# Fitting a minibinder to a cupin domain

The surface this binder covers is a patch of β-strands and neighbouring loops on a cupin domain-containing protein from Bacilli. The binder, a helical protein of 90 residues, meets it mainly through its first two helices and the loop between them.

Target sequence: MDAKEYIERLNLALHPEGGYFKEVYQAKDEYELAEGKRKYFTSIYFLLTPETKSHLHRLNHDEVWYYHDGASLKIHCLYPDGHYQLVKLGKNLVNGEQLSFVVPAGVIFGSELAEGKFALVETVK

Starting binder: MSQSLRVFLIFFNFIDKDNEDDVEILKIIHPELLRELREDKKSGSLNKEEVREFLEKMKKLEKEYREEYKNDDLADAFRAIIDDLEEVLQ

Backbone model:
Amino acid sequence: MDAKEYIERLNLALHPEGGYFKEVYQAKDEYELAEGKRKYFTSIYFLLTPETKSHLHRLNHDEVWYYHDGASLKIHCLYPDGHYQLVKLGKNLVNGEQLSFVVPAGVIFGSELAEGKFALVETVK
Amino acid sequence: MSQSLRVFLIFFNFIDKDNEDDVEILKIIHPELLRELREDKKSGSLNKEEVREFLEKMKKLEKEYREEYKNDDLADAFRAIIDDLEEVLQ
Repeated sequence: MDAKEYIERLNLALHPEGGYFKEVYQAKDEYELAEGKRKYFTSIYFLLTPETKSHLHRLNHDEVWYYHDGASLKIHCLYPDGHYQLVKLGKNLVNGEQLSFVVPAGVIFGSELAEGKFALVETVK
Repeated sequence: MSQSLRVFLIFFNFIDKDNEDDVEILKIIHPELLRELREDKKSGSLNKEEVREFLEKMKKLEKEYREEYKNDDLADAFRAIIDDLEEVLQ
């Protein structure tokens, strides 16, 4: 299945920051924070193409990335103590790719295709 | 040196010319980069030629954002980093 078929079959919308996305599920339960209520979690499909990078993000909560299909994906992480981690998300476990990765709260990160035509992931935060 | 300048260039390549939030990210990255280079200078491990090469790339980014993208906020953020790195080289 190629990127066009995924966009059509999953009804993905163009992401303002690039790539394609759809909110898959938003938990109905909430918990209280000083700044207001927050859902227990939200899940999103995200599809990257070669022209697409996720913008840089720094979140107040952990975000899990799950590989689904396509090429492998690079996640570039800059930790608060200044150290760098490169994570490859994909199915080639022999070559050190991971099926999932948790980006911890406070980490500055961005993602891009390692190679190929597309990558489909799901993120949960 | 605890971190390669190439790593910081990777993150600069993720900056979006139209995303105002990226100025805030540069403000977080800026002191981290400066701290590492000042520590390298103190320990005698600073590679001045590597820093000069990095500065040339930063000046190209500043010019691109200021003149081509017309984003003075991001260009000013890059200029602030450039000025501090020029001081480190002295």

All structures and outcomes here come from computation, and no affinity has been measured. Each variant is built from the best design so far and compared with it; replacements carry forward only where stated.

## 1. I10→Q + F11→L

What does I10→Q + F11→L do to the binder's predicted affinity? In helix 1, I10 rests on target H76, while F11 spreads across target L56, H76, C77, L78, Y84 and I108.

Prediction: It lowers it sharply. No reliable pose emerges. Shrinking the aromatic ring and making its neighbour polar probably weakens a hydrophobic anchor, though neither replacement can be blamed alone.

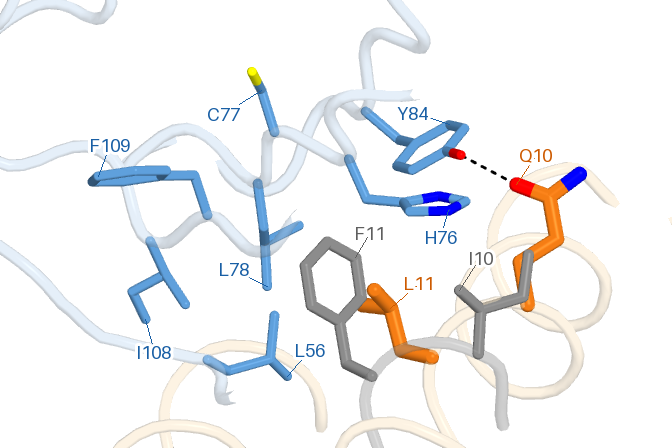
I10→Q + F11→L near target L56, H76, L78 and Y84, with old side chains gray, new ones orange and target residues blue. Here and below, any dashes link polar atoms that lie close in one sampled model; the text counts only contacts that most of the models share.

## 2. I25→L + E36→Q

Does I25→L + E36→Q give the target a stronger partner in the model? In helix 2, I25 lies against target L56 and I108, and E36 grazes target G82.

Prediction: Yes, a stronger partner, and both replacements are kept. L25 also reaches target R58, and Q36 hydrogen-bonds to the backbone of G82. Binder F14 gains a backbone-to-backbone hydrogen bond with target L56, which binder I15 now touches. The fit appears snugger, but the credit belongs to the pair.

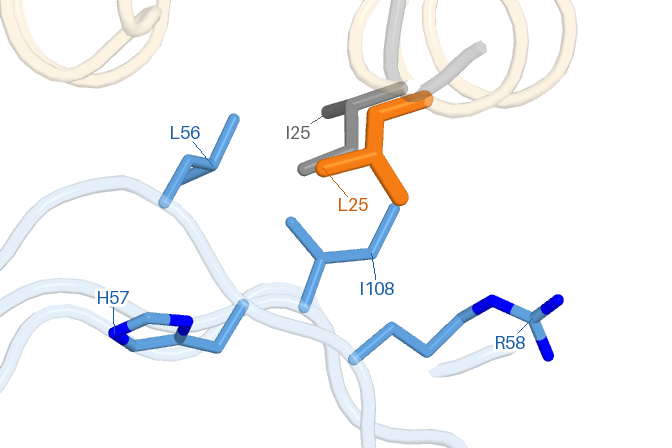
I25→L beside target L56, R58 and I108.

## 3. F14→S + D16→L

Would F14→S + D16→L leave the target more firmly bound in the model? F14, in helix 1, contacts target K53, L56, H76, G110, S111 and E112. Loop residue D16 leans on target H55, near the like-charged E17.

Prediction: No, far less firmly. The binder has no dependable placement. Losing the ring's broad packing may outweigh any relief of charge repulsion, although the two effects are not separated here.

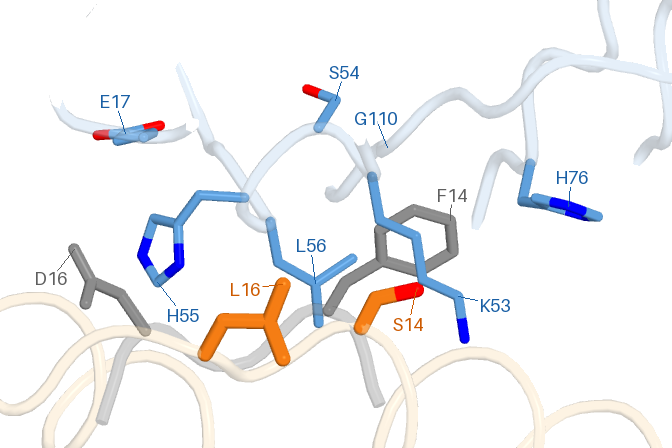
F14→S + D16→L near target E17, K53, H55, L56 and H76.

## 4. D16→E + Q36→D

How would D16→E + Q36→D change the modelled engagement? D16 sits against target H55, close to E17, and Q36 hydrogen-bonds to the target backbone at G82.

Prediction: It weakens engagement greatly. E16 hydrogen-bonds to H55, but D36 makes no lasting contact, and binder F14's backbone bond and I15's packing with target L56 disappear. These losses plausibly outweigh the gains, which include binder I29 meeting target L78. Either replacement could be responsible.

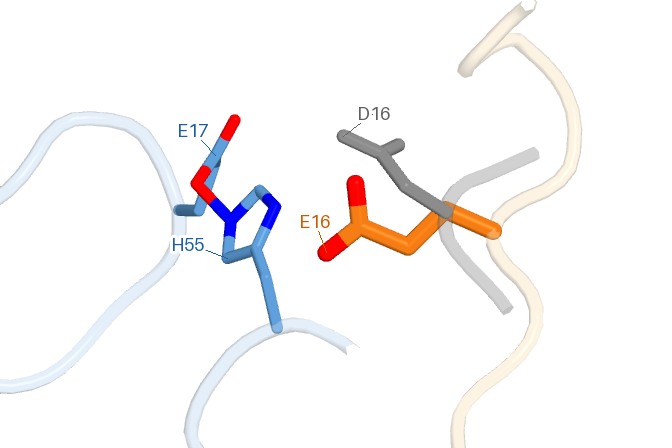
D16→E beside target E17 and H55.

## 5. F14→S

Is F14→S alone likely to hurt the interaction? The F14 ring lies among target K53, L56, H76 and the strand from G110 to E112.

Prediction: Yes, it likely hurts it badly. The model finds no convincing pose, so this replacement is damaging even without D16→L. Serine is presumably too small and polar to fill the space.

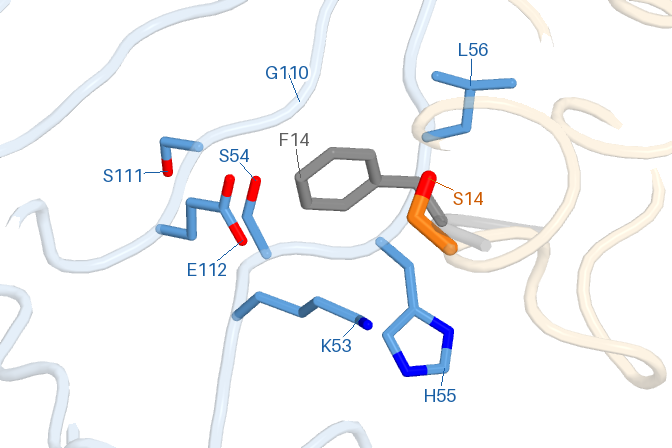
F14→S, with the variant laid onto the earlier pose, near target K53, L56, G110 and E112.

## 6. I29→N

Does I29→N favour or disfavour binding in the model? I29, in helix 2, only brushes target L56, L78 and I108.

Prediction: It strongly disfavours binding. The docking becomes uncertain. Light contacts can mislead: a polar amide probably suits these greasy neighbours poorly, and asparagine may also unsettle the helix.

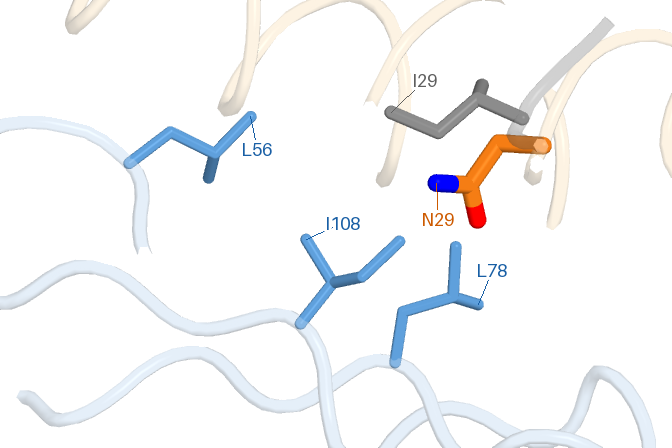
I29→N, with the variant laid onto the earlier pose, near target L56, L78 and I108.

## 7. D22→H

What does D22→H do to the computed affinity? D22, early in helix 2, makes only glancing contact with target L56.

Prediction: It raises it, and H22 is kept. The histidine packs against target H55 and L56 and hydrogen-bonds to the L56 backbone, while binder D16 is no longer close to target E17. A ring that offers both packing and a hydrogen bond seems to suit this loop better than a short acid.

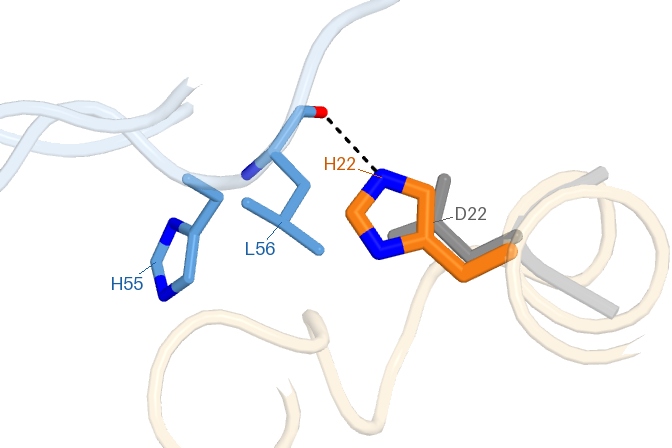
D22→H beside target H55 and L56.

## 8. F14→Y

Does F14→Y make a stronger predicted partner for the target? F14 now touches target K53, H55, L56, H76, G110, S111 and E112, and retains its backbone bond to L56.

Prediction: No, a much weaker one. Y14 hydrogen-bonds to E112, and binder D16 to target H55, but packing against G110 and S111 is lost. The added hydroxyl may keep the ring from settling against the strand, a cost the new bonds apparently cannot repay.

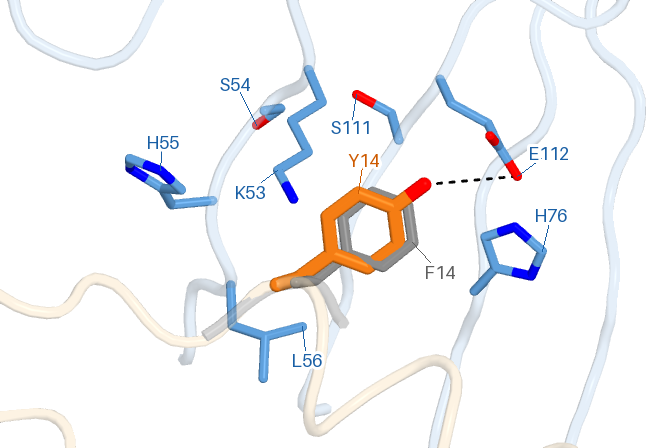
F14→Y among target K53, H55, L56, H76 and E112.

## 9. F14→M

Would F14→M hold the target more firmly in the model? The phenylalanine being replaced bridges the target's K53–L56 loop, H76 and the G110–E112 strand.

Prediction: Yes, more firmly, and M14 is kept. It contacts target S54, H55, L56, G110 and E112 and preserves the backbone bond. The gain comes even though binder N13 and Q36 lose hydrogen bonds, F11 leaves target C77, and D16 again approaches target E17. A flexible nonpolar chain may fit this space better than a rigid ring, while filling it as serine cannot.

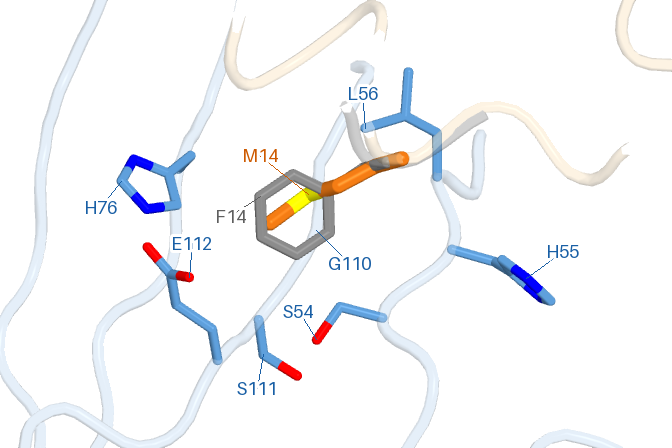
M14 replacing F14 among target S54, H55, L56, G110 and E112.

## 10. V7→Y + F11→H

How would V7→Y + F11→H alter the predicted engagement? In helix 1, V7 rests on target Y84, and F11 on target L56, H76, L78 and Y84.

Prediction: It weakens engagement severely. No trustworthy pose results. Histidine may be too polar for this patch, or tyrosine too bulky beside Y84; the variant cannot tell us which.

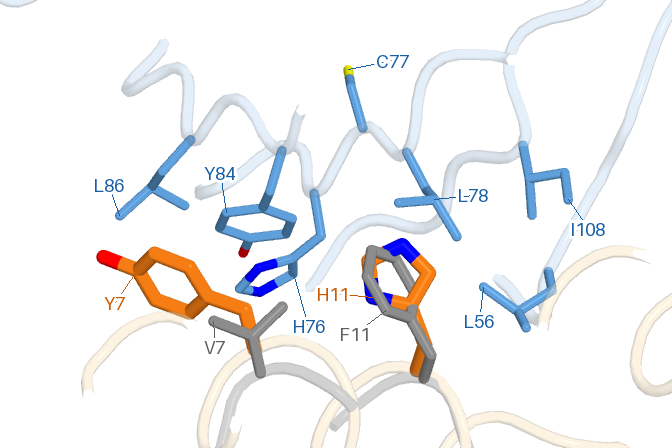
V7→Y + F11→H near target L56, H76, L78 and Y84.

## 11. D83→K

Is D83→K likely to harm the interaction? Binder D83, in helix 4, has no sustained contact with the target.

Prediction: No, the interaction probably stays the same. K83 makes no lasting contact either, so the charge reversal is presumably too remote to matter.

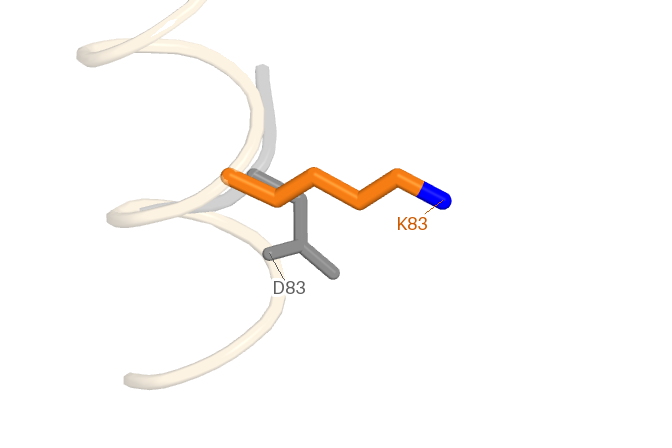
D83→K, with no target residue near enough to draw.

## 12. E32→I

Does E32→I favour or disfavour predicted binding? E32, in helix 2, lies against target G82.

Prediction: It does neither. I32 touches target P80 instead, while binder F11 picks up target C77 and I29 picks up target I108. Trading one contact for another at the rim seems to bring no net benefit.

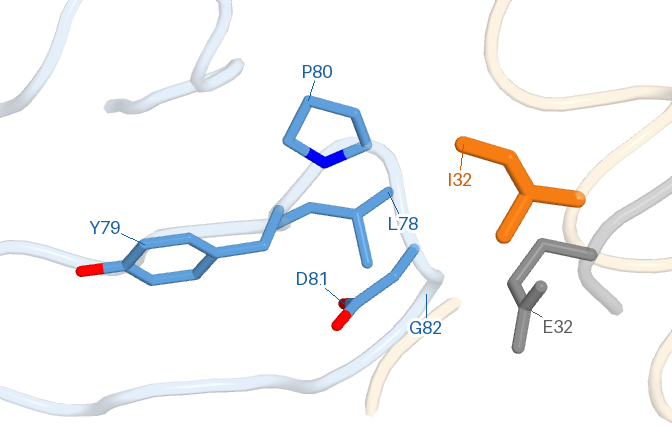
E32→I beside target L78, P80 and G82.

## 13. I15→L

What does I15→L do to the modelled affinity? I15, in the loop after helix 1, skims target H55 and L56.

Prediction: It lowers it. L15 skims the same residues, so the contacts do not explain the drop. Isoleucine's branching near the backbone might help shape the loop.

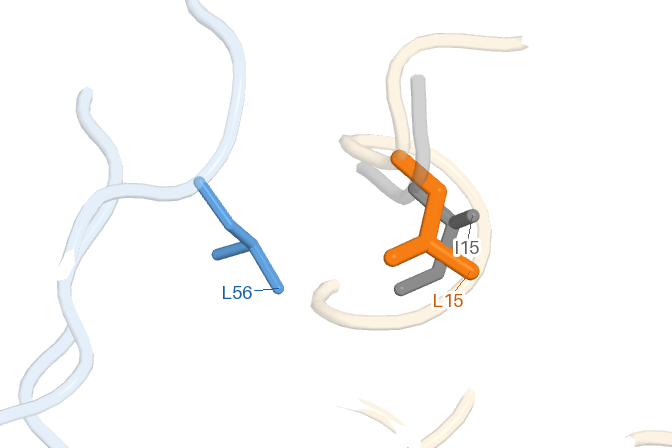
I15→L beside target L56.

## 14. L61→K

Does L61→K give the target a stronger computed partner? Binder L61, in helix 3, has no regular contact with it.

Prediction: No, an equivalent one. K61 also stays clear of the target. Binder F11 gains target C77 and I108, and M14 trades target H55, E112 and its backbone bond with L56 for H76. These shifts appear to be minor or to cancel out.

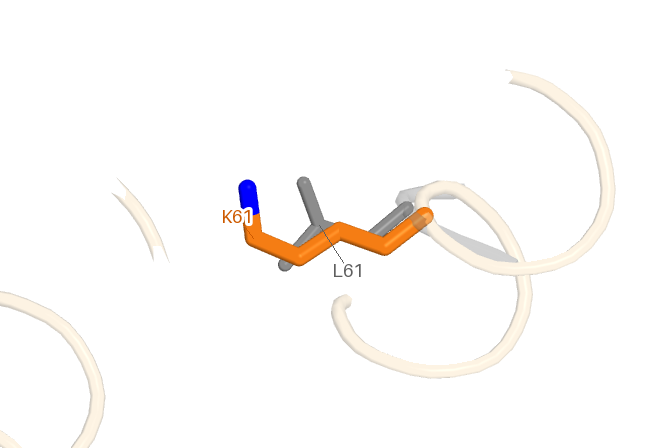
L61→K, with no target residue within drawing range.

## 15. I10→M + K42→R

Would I10→M + K42→R leave the target more firmly bound in the model? I10 packs against target H76, whereas K42, in helix 2, makes no steady contact.

Prediction: No, about as firmly. M10 still meets H76, and R42 remains uninvolved. Binder I29 gains target I108 and Q36 regains its bond to target G82, while M14 loses target E112. Another nonpolar chain seems acceptable at position 10.

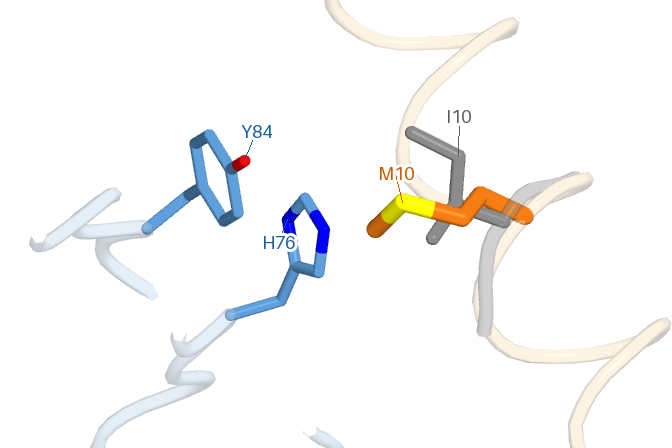
I10→M beside target H76 and Y84.

## 16. E32→I + I82→V

How would E32→I + I82→V change the computed engagement? E32 touches target G82, while the binder's own I82, in helix 4, has no lasting target contact.

Prediction: It leaves engagement essentially unchanged. I32 again meets target P80, and V82 stays off the interface. Among other shifts, binder M14 loses its backbone bond to target L56 and gains H76. As with E32→I alone, the rim appears tolerant.

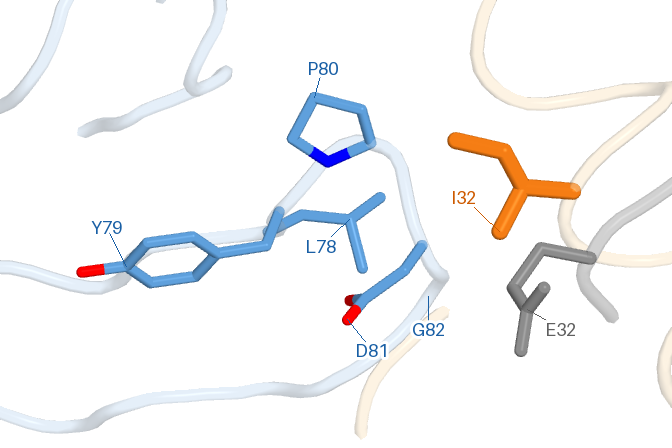
E32→I near target L78, P80, D81 and G82.

## 17. D16→L

Is D16→L alone likely to hurt the interaction? D16 packs against target H55 and hydrogen-bonds to it, but also lies near negatively charged target E17.

Prediction: Yes, it likely hurts it a great deal. L16 holds no steady contact; binder M14 loses target H55, and H22 stops packing on target L56. Despite some gains elsewhere, the polar link to H55 appears to be worth more than escaping E17.

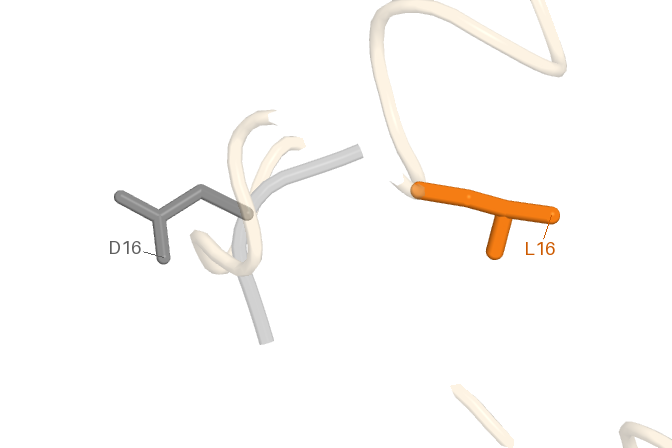
D16→L, with the old binder laid onto the new pose and no target residue close enough to draw.

## 18. E32→L

Does E32→L favour or disfavour modelled binding? The glutamate sits against target G82.

Prediction: It does neither. L32 keeps G82 and adds target L78, binder I29 packs against target L78 and I108, and F11 reaches target C77. As with isoleucine, extra hydrophobic contact at this edge seems to count for little.

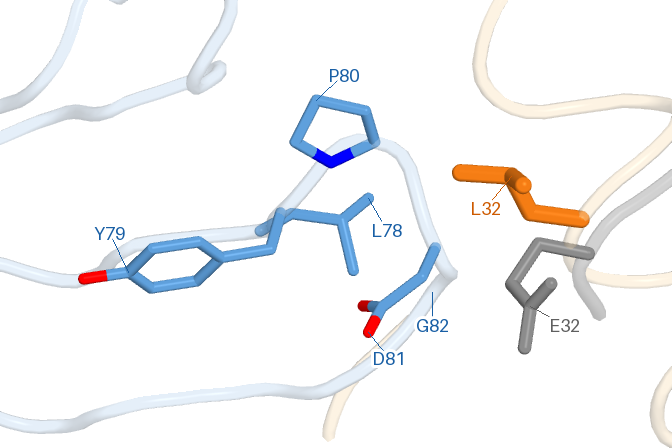
E32→L beside target L78, P80 and G82.

## 19. I10→H

What does I10→H do to the predicted affinity? I10 presents a nonpolar surface to target H76.

Prediction: It lowers it steeply. H10 packs against and hydrogen-bonds to both H76 and target E112, so the contacts alone do not account for the fall. Since methionine was tolerated, the cost may lie in burying a polar ring.

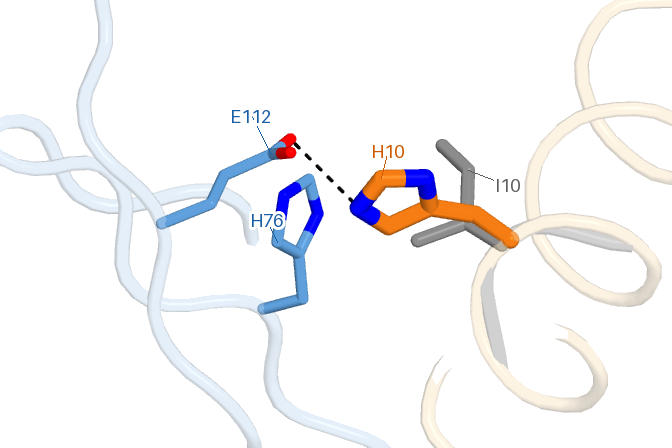
I10→H beside target H76 and E112.

## The resulting design

The best design overall is variant 9, carrying F14→M + D22→H + I25→L + E36→Q. It is predicted to bind far better than the starting binder, and its interface is modelled with confidence.

Final binder: MSQSLRVFLIFFNMIDKDNEDHVELLKIIHPELLRQLREDKKSGSLNKEEVREFLEKMKKLEKEYREEYKNDDLADAFRAIIDDLEEVLQ

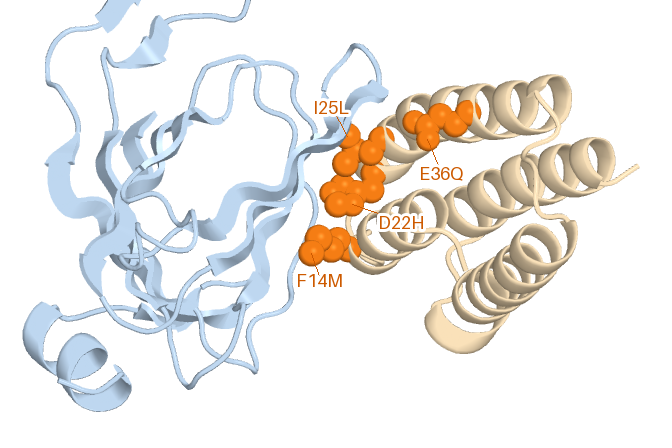
The final complex, with the target pale blue, the binder pale orange and side chains that differ from the start as orange spheres.

## What this target wants

The predictions favour a nonpolar face on binder helix 1: V7 against target Y84, isoleucine or methionine at position 10 against H76, and F11 across L56, H76, L78 and Y84. Both variants replacing F11 fared badly, though each included another replacement. At binder position 14, between the target's H55–L56 loop and G110, methionine is preferred to phenylalanine, and serine and tyrosine are strongly disfavoured.

Along that target loop, the predictions favour binder D16 bonding to H55, H22 bonding to the L56 backbone, and isoleucine over leucine at position 15. In helix 2, L25 and I28 cover target R58 and I108, and the lightly engaged I29 is best kept nonpolar. L25 earned its place together with Q36, whose hydrogen bond is absent from the final model.

Binder position 32 accepts glutamate, isoleucine or leucine, and the replacements tried in helices 3 and 4 offer no predicted gain. Avoid putting polar groups into the nonpolar contact face, even when they make new hydrogen bonds, and avoid giving up the polar contact with target H55 just to remove a nearby like charge.